# Design review: a nanobody on the acidic helical face of a DUF4406 domain

The surface in question is mostly helical, with nearby loops at its edge. It is polar and rich in acidic side chains, with a few basic ones among them. The target is a bacterial DUF4406 domain-containing protein, and the binder is a nanobody that reaches it through its three variable loops, CDR1, CDR2 and CDR3. Structures and outcomes here are all computed by a structure prediction model, not measured, and may not reflect real binding.

Target sequence: MTTERTIYISLPISGRDPEEARQEADSVKHALSRQGYRPVSPFDICHGKHPQYADYICNDLRALADCDAIFMCQGWNASRGCRIEHKFAEEFGKRIIYQQAEE

Starting binder sequence: EVQLVESGGGLVQAGGFLRLSCELRGSSFSRSAMAWFRQAPGKEREFVAGMRKKAKYAEFVKGRFTISRDNAKSTVYLQMSSLKPEDTAIYFCARTFAFGRLSEEDYYDYWGRGTQVTVSS

Modelled complex:
């Protein structure tokens, strides 16, 4: 019996400062860990030496496939990568959790 | 290295006021949500106030405290007025990049060391 629930973090990255995106992913990872999840950040995933965009998507989906759930960060619906991950989660029955807007 | 440096605590009489400051170093302040929590002796740490753009306050402090921020100085402030002995606590500054509930302690990934506020009768 697993006492952890693995959750993939779907975060818009393209067109952003990579370090800011990484720090945002790290903050989300911390929050999810405190809530009892075992988070998987896209920044944790190895893509090889010379990745093309397709390599990123495929490797991220490989990681998502191994997770119980997906966490959709704010802005996901405007991100092609996040929309692909969302559709994958829908089609493969992953639990979908949406980051709440701030109160 | 991300660091939070609180200052401005001290001893004041009931009815007095203090301004707490917290500077964020080593990370983007403008994109961060910042919050103040407090912990009195023998009690759990509790949310006081937080903001990214819009301020949120704990019910018990609404109207007496004001949170504000100065992005140019990478600093968040807590202006405390009408202080009561019940406000005596260590006040902690906290930060997250994540969006979500400002009042949730687990939301914040970096914490200051705290500054003591003591309100005498």

Residues are numbered sequentially along each chain as shown. On the target, the helical part of the site runs from Glu19 to Gln35. The loop part includes Asp17, Gln74 and the stretch from Gln99 to Glu103. The model does not settle on a reliable placement for the starting binder, so its contacts cannot be read. Each step below is compared with the parent, meaning the best design so far.

## Gly100 to Pro

This edit falls in the binder's CDR3, replacing the smallest, most flexible residue with a rigid one. The variant ranks lower than the parent, which stays as it was. Neither design has a dependable placement, so no contact explains the result. Lost flexibility in the loop is a possible reason, but only an inference.

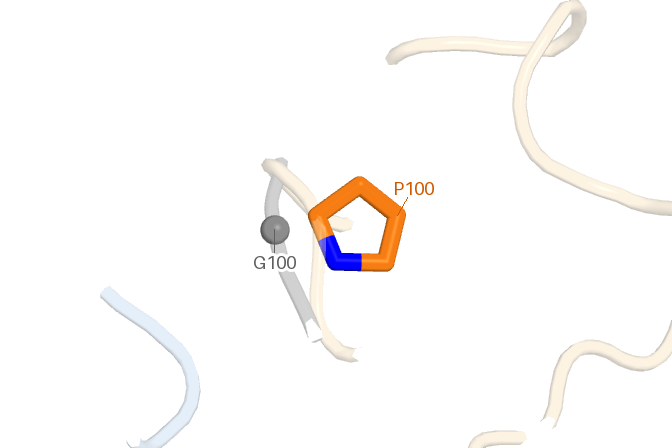
Gly100 to Pro on the binder, with the old side chain in gray and the new one in orange, the old binder laid onto the new pose; target residues would be blue, but none is close enough to be drawn. In every panel, a dashed line is a polar contact in that particular model; only those that persist from model to model count as bonds in the text.

## Ser27 to Val with Arg31 to Glu

Both edits sit in CDR1. One swaps a small polar side chain for a greasy one, and the other turns a positive charge negative. The pair comes out behind in the prediction, and the parent is kept. With no trustworthy pose on either side, the contacts are silent. A negative charge facing an acidic surface may well be unfavorable, but the two edits cannot be separated.

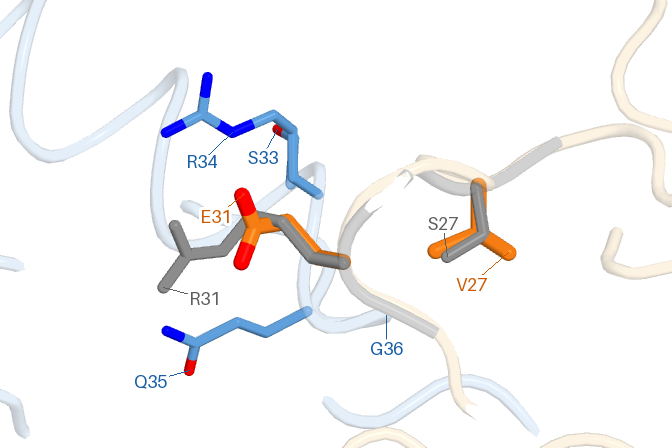
Ser27 to Val and Arg31 to Glu on the binder, the old binder laid onto the new pose, with Ser33, Arg34, Gln35 and Gly36 of the target.

## Arg52 to Glu with Asp106 to Asn

Here a CDR2 arginine becomes an acid, while a CDR3 aspartate loses its charge and keeps nearly the same size. The double variant is inferior by the score, so the parent does not change. The poses remain too uncertain to show what either residue does. Both edits alter charge, which may matter on so charged a surface, but the result cannot be assigned to one of them.

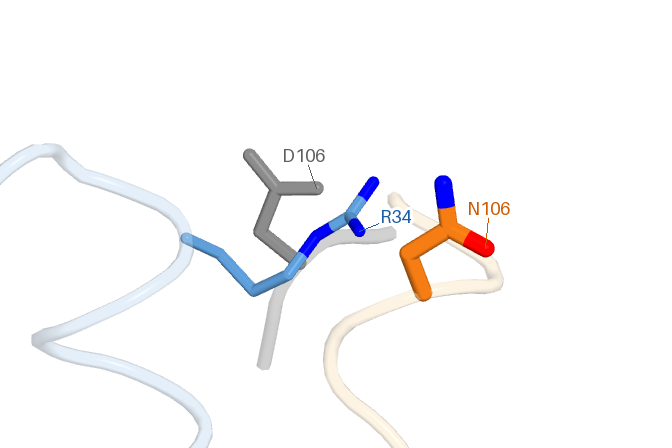
Asp106 to Asn on the binder, with Arg34 of the target.

## Phe97 to Asp with Asp109 to Glu

Two CDR3 positions change: a large aromatic becomes a small acid, and an existing acid grows slightly longer. The modelled interface deteriorates and the parent stands. No contacts can be compared. The first edit is the more drastic, trading a greasy side chain for a charge that matches the target's many acids, yet its share of the loss is unknown.

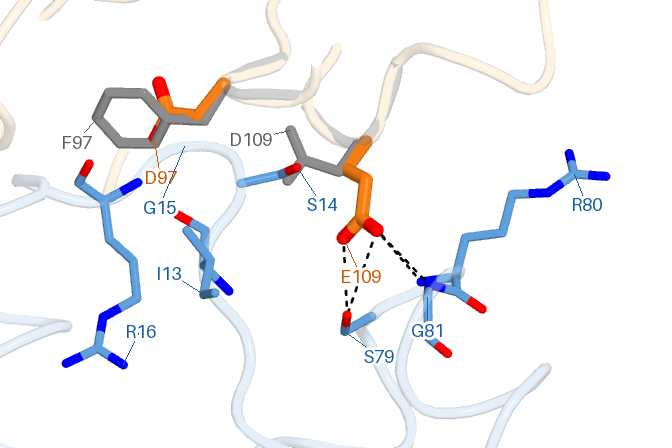
Phe97 to Asp and Asp109 to Glu on the binder, the old binder laid onto the new pose, with target residues Ile13 to Arg16 and Ser79 to Gly81.

## Phe99 to Asn

This single CDR3 edit replaces an aromatic side chain with a smaller polar one. It is predicted to bind more weakly than the parent, which is retained. The placement is again unreliable before and after, so the contacts offer no explanation.

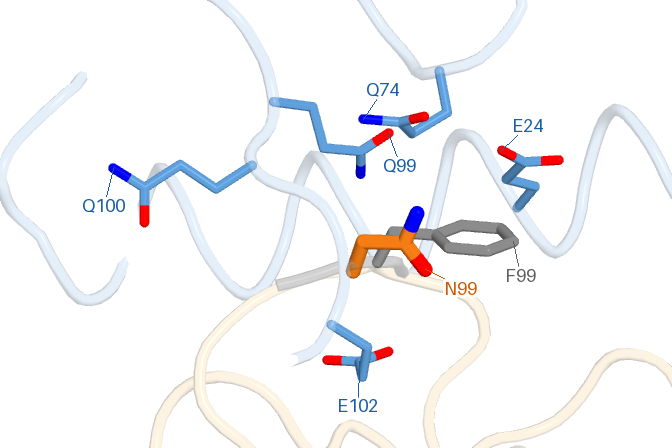
Phe99 to Asn on the binder, with Glu24, Gln74, Gln99, Gln100 and Glu102 of the target.

## Gly26 to Ala

At the start of CDR1, glycine gains a single methyl group. The variant ranks higher and becomes the new parent. The complex now has a placement that can be read, although Ala26 itself makes no lasting contact with the target. Any benefit must therefore be indirect. Slightly less flexibility in the loop is one possible reason, but the contacts do not demonstrate it.

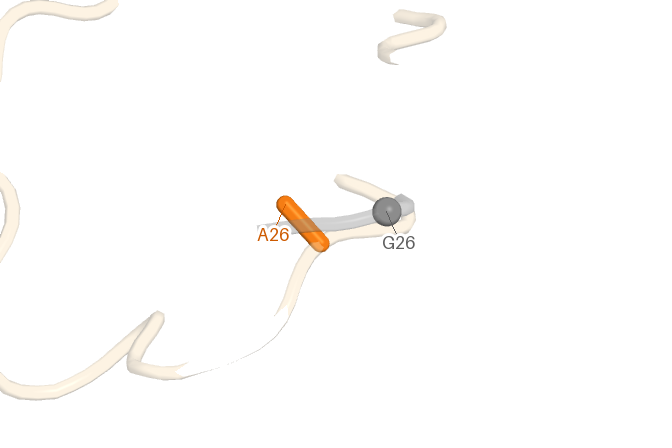
Gly26 to Ala on the binder, with no target residue close enough to be drawn.

## Phe99 to Thr

In the parent, the binder's Phe99 lies against the target's Glu24, Gln74 and Glu102, and its backbone hydrogen-bonds to Gln99. This edit puts a small polar side chain there. The score is essentially level with the parent, which is kept. Thr99 still hydrogen-bonds to Gln99 but gives up the broader packing, and the binder's Tyr107 loses a hydrogen bond to Glu102. The aromatic ring seems to earn little among these polar neighbors, perhaps because they offer it no greasy partner.

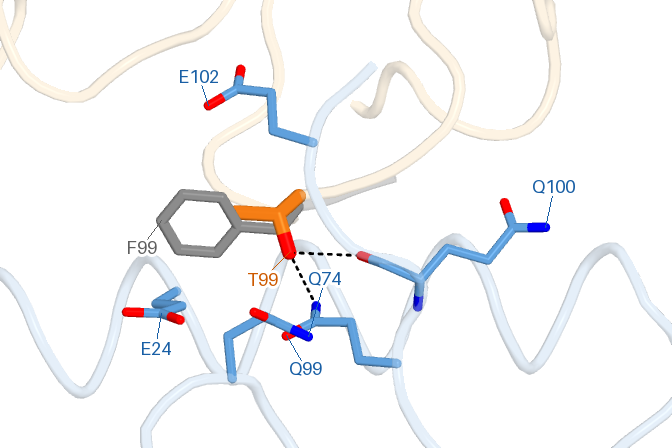
Phe99 to Thr on the binder, with Glu24, Gln74, Gln99, Gln100 and Glu102 of the target.

## Gly100 to Val

The parent's Gly100 only grazes the target, near Gln100, Ala101, Glu102 and Glu103. The edit adds a branched, greasy side chain. The variant ranks far lower, the reliable placement is lost, and the parent remains. A likely reason is size: where glycine passes close to the target, there may be no room for valine.

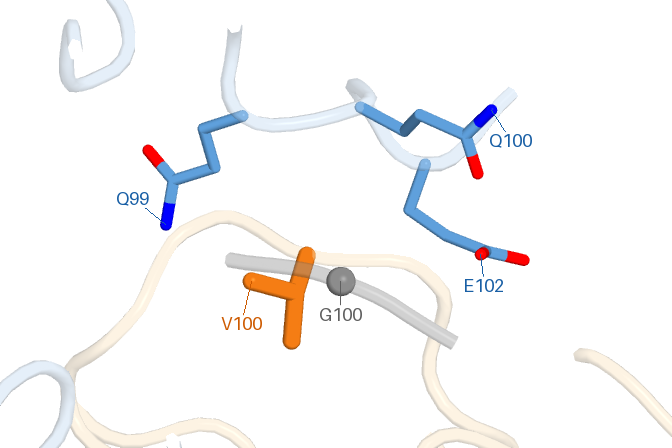
Gly100 to Val on the binder, with Gln99, Gln100 and Glu102 of the target.

## Arg52 to His with Leu102 to Ala

The parent's Arg52, in CDR2, packs against the target's Glu102 and forms a salt bridge with it. Leu102, in CDR3, makes a slight contact with the same glutamate. Histidine is shorter and less reliably charged, and alanine is smaller than leucine. Together they come out behind in the prediction, with no dependable pose, and the parent is unchanged. Weaker pairing with Glu102 is a plausible cause, though the trimmed leucine may contribute.

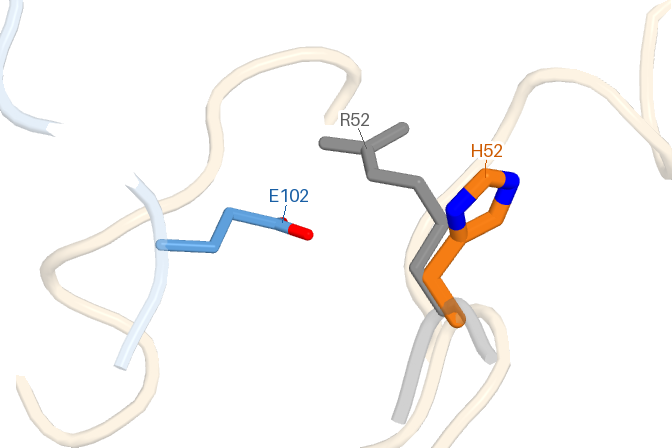
Arg52 to His on the binder, the variant laid onto the earlier design's pose, with Glu102 of the target.

## Ser28 to Tyr with Phe99 to Arg

In CDR1, the parent's Ser28 contacts and hydrogen-bonds to the target's Glu20. In CDR3, Phe99 keeps the contacts described above. The edits bring in a large aromatic with a hydroxyl and a long positive side chain. The pair is superior by the score and is carried forward.

Tyr28 now hydrogen-bonds to Asp17 and rests against Asp17, Glu19 and Glu20. Arg99 forms a salt bridge with Glu24, packs against Gln74 and keeps the backbone hydrogen bond to Gln99. The binder's Tyr107 gives up its bond to Glu102. Greater reach and a charge suited to acidic neighbors probably help, but the gain belongs to the pair.

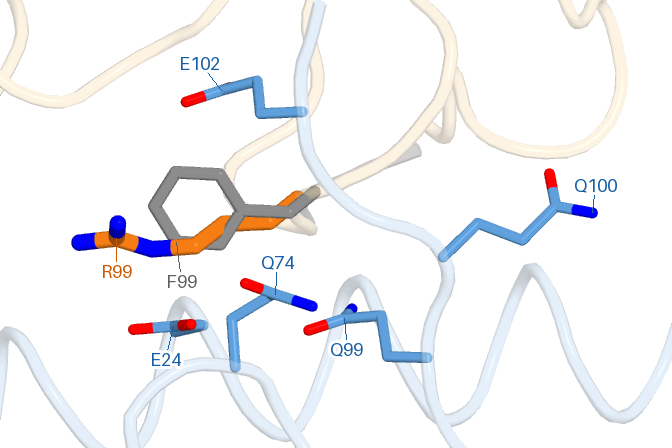
Phe99 to Arg on the binder, with Glu24, Gln74, Gln99, Gln100 and Glu102 of the target.

## Arg52 to Leu

This edit removes the charge from the CDR2 arginine that pairs with the target's Glu102. The variant is predicted to bind much more weakly, and the parent holds. Leu52 merely brushes Glu102, and the salt bridge is gone. Elsewhere, the binder's Phe97 gains packing on Glu20 and Arg101 on Gln100, while Tyr28 loses its packing on Asp17. Leucine cannot pair with an acid, which likely accounts for much of the loss.

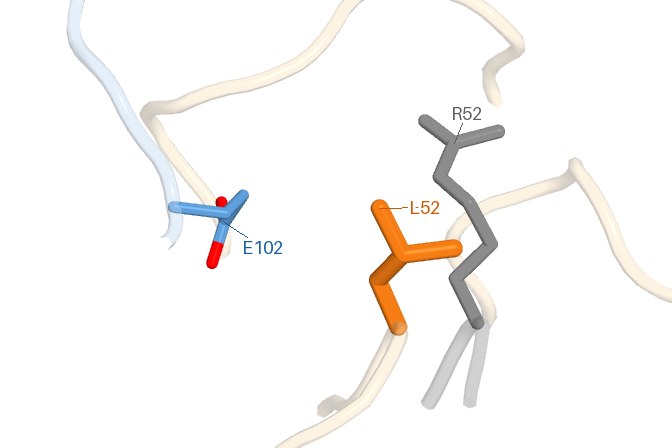
Arg52 to Leu on the binder, with Glu102 of the target.

## Phe97 to Leu

The parent's Phe97, in CDR3, packs against the target's Gln23 and Glu24, with a backbone hydrogen bond to Ser27. Leucine is smaller but still greasy. The modelled interface improves, and this edit joins the parent. Leu97 keeps every one of those contacts, while the side chain of Tyr28 gains a hydrogen bond to the backbone of Glu20. The aromatic ring appears unnecessary here, though the contacts at position 97 do not themselves explain the gain.

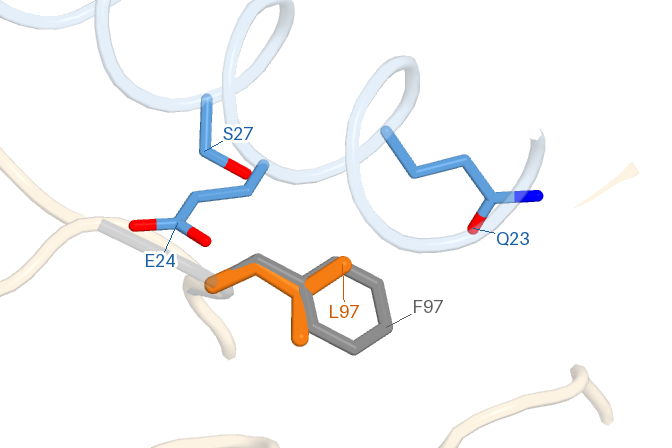
Phe97 to Leu on the binder, with Gln23, Glu24 and Ser27 of the target.

## Arg95 to Trp

Arg95 lies at the base of CDR3 and has only a marginal contact with the target's Gln23. The edit swaps its charge for a bulky aromatic system. The variant ranks far lower, its placement becomes unreliable, and the parent stays. So slight a contact cannot account for so large a drop. Trouble fitting the bulk of tryptophan is a reasonable guess, no more.

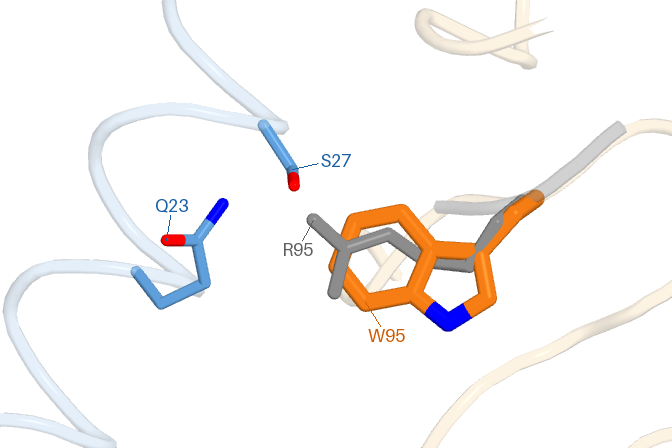
Arg95 to Trp on the binder, with Gln23 and Ser27 of the target.

## Arg52 to Tyr with Arg101 to Thr

In the parent, two arginines each hold an acid on the target: Arg52 pairs with Glu102, and Arg101 in CDR3 pairs with Glu103. Both edits remove the positive charge. The double variant is inferior by the score and the parent is kept. Tyr52 still packs against Glu102, while Thr101 makes only slight contact with Gln100 and Glu103. Tyr28 also loses its packing on Asp17 and its hydrogen bond to the Glu20 backbone. The loss of two salt bridges is the likeliest reason, with no way to weigh one against the other.

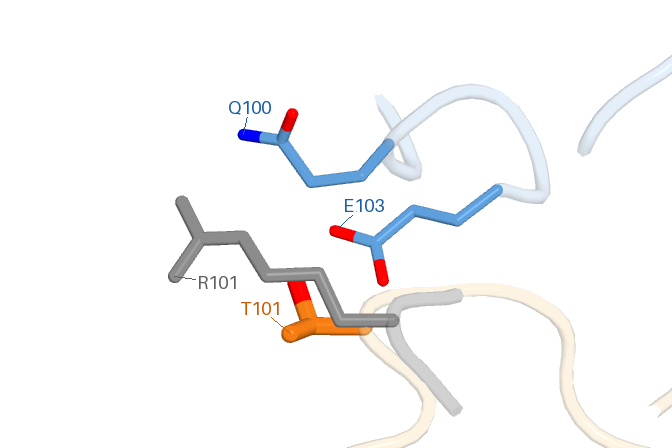
Arg101 to Thr on the binder, with Gln100 and Glu103 of the target.

## Ala26 to Arg with Arg31 to Lys

Both edits are in CDR1. The parent's Ala26 makes no lasting contact, while Arg31 forms a salt bridge with the target's Glu20 but lies close to Arg16, a like charge. The pair comes out ahead in the prediction and becomes the parent.

Arg26 adds a backbone hydrogen bond to Gln23. Lys31 keeps the salt bridge, packs against Glu20 and no longer crowds Arg16. Three other binder residues gain hydrogen bonds: Ser27 to Gln23, Tyr107 to Gln35, and Asp106, through its backbone, to His30. Relief from the like charge may contribute, but the two edits are not tested apart.

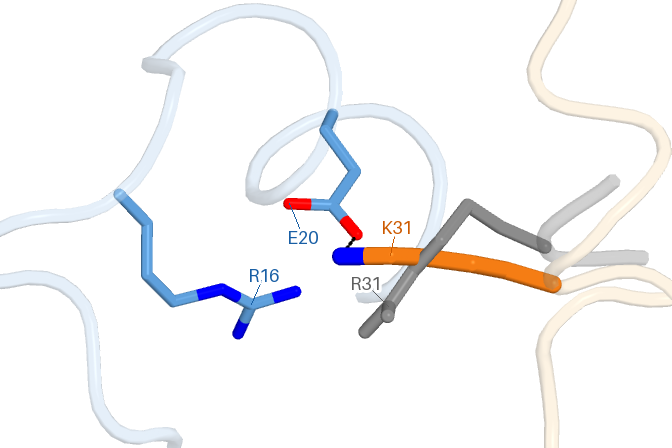
Arg31 to Lys on the binder, with Arg16 and Glu20 of the target.

## Arg52 to Lys with Leu97 to Pro

The CDR2 edit keeps the positive charge in a different side chain. The CDR3 edit puts rigid proline where Leu97 packs against the target's Gln23 and Glu24 and its backbone bonds to Ser27. The modelled interface deteriorates sharply, the placement is no longer reliable, and the parent stands. Since lysine preserves the charge, charge alone is unlikely to explain the drop. The proline is a natural suspect, but nothing isolates it.

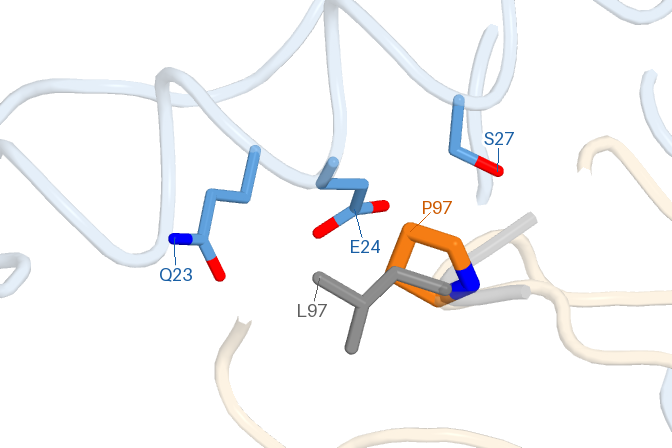
Leu97 to Pro on the binder, with Gln23, Glu24 and Ser27 of the target.

## Arg99 to Lys

In the current parent, Arg99 touches only the target's Gln99; its earlier salt bridge with Glu24 is absent. The edit exchanges one positive side chain for another. The two designs score about the same, and the parent is retained. Lys99 pairs with Glu24, packs against Gln74 and Gln99, and has a backbone hydrogen bond to Gln99. In return, the binder loses the Arg26 backbone bond to Gln23 and the Tyr107 bond to Gln35. Local gains and losses elsewhere plausibly offset each other.

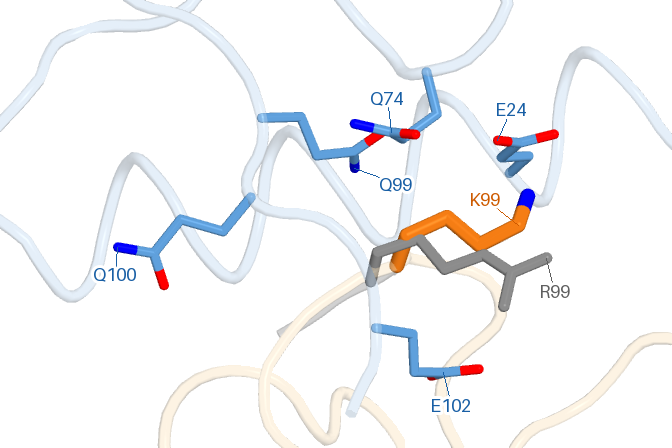
Arg99 to Lys on the binder, with Glu24, Gln74, Gln99, Gln100 and Glu102 of the target.

## Tyr28 to Ser with Lys31 to Arg

These CDR1 edits restore the starting residues at both positions. In the parent, Tyr28 hydrogen-bonds to the target's Asp17 and packs against Glu19, Glu20 and Gln23, while Lys31 pairs with Glu20. The double variant ranks lower, leaving the parent in place. Ser28 has only a faint contact with Gln23. Arg31 shifts its salt bridge to Glu24 and again lies near Arg16. The smaller serine cannot cover the same surface, a probable part of the loss, but the lysine change may also matter.

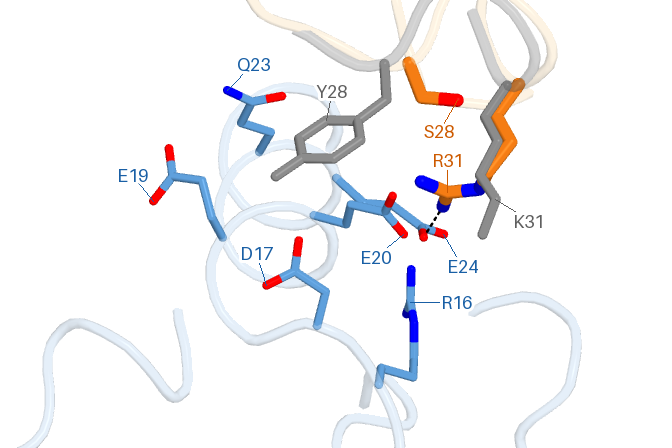
Tyr28 to Ser and Lys31 to Arg on the binder, with Arg16, Asp17, Glu19, Glu20, Gln23 and Glu24 of the target.

## The best design

The best design overall is the parent from the Ala26 to Arg and Arg31 to Lys step. It differs from the start at five positions, carrying Arg26, Tyr28, Lys31, Leu97 and Arg99. It ranks far higher than the start, and its modelled interface is a confident one.

Final binder sequence: EVQLVESGGGLVQAGGFLRLSCELRRSYFSKSAMAWFRQAPGKEREFVAGMRKKAKYAEFVKGRFTISRDNAKSTVYLQMSSLKPEDTAIYFCARTLARGRLSEEDYYDYWGRGTQVTVSS

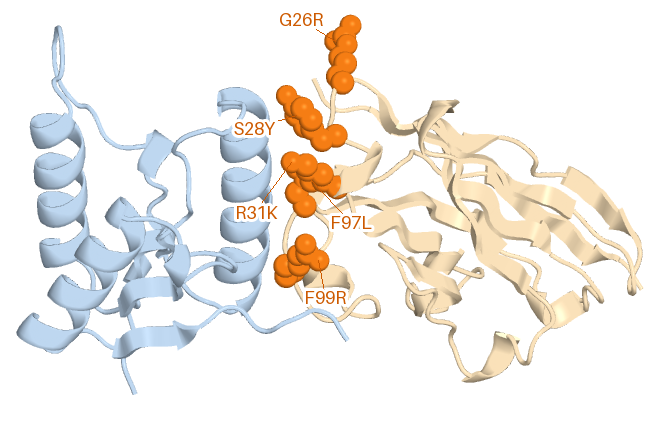
The whole final complex, with the target in pale blue, the binder in pale orange, and the side chains that differ from the start as orange spheres.

## What this target wants from a binder

The predictions favor positive side chains opposite the target's acids. Arginine at binder position 52, paired with Glu102, is the clearest case: every replacement tried ranks lower, and leucine, tested alone, falls far. The other four replacements came with second edits, so their evidence is weaker. Arg101, opposite Glu103, looks useful for the same reason, though it was only changed together with Arg52. At position 31, lysine serves Glu20 without crowding Arg16, but its benefit was never isolated.

Position 28 favors a large side chain that can both pack and hydrogen-bond. Tyrosine does so around Asp17, Glu19 and Glu20, again with evidence only from paired edits. Position 97 favors a medium-sized greasy residue: leucine beats phenylalanine on its own, while aspartate and proline appear only in losing pairs. Position 99 is more tolerant, with arginine and lysine level, and phenylalanine and threonine level in an earlier parent. Asparagine ranks lower there in the start.

The far end of CDR3 meets a different patch. In the final model, Asp106 forms a salt bridge with the target's Arg34, Tyr107 reaches Ala31 and Gln35, Tyr108 bonds through its backbone to His30, and Asp109 contacts Ser27 and His30. An acid suits this basic spot, though Asp106 and Asp109 were changed only within losing pairs.

The predictions advise against bulk or rigidity at Gly100, where valine and proline both rank lower, and against tryptophan at Arg95. They also give reason for caution about placing new acids against the Glu-rich helix and loop. Position 26 tolerates change, with alanine ahead of glycine and arginine part of a winning pair, but the reason remains open.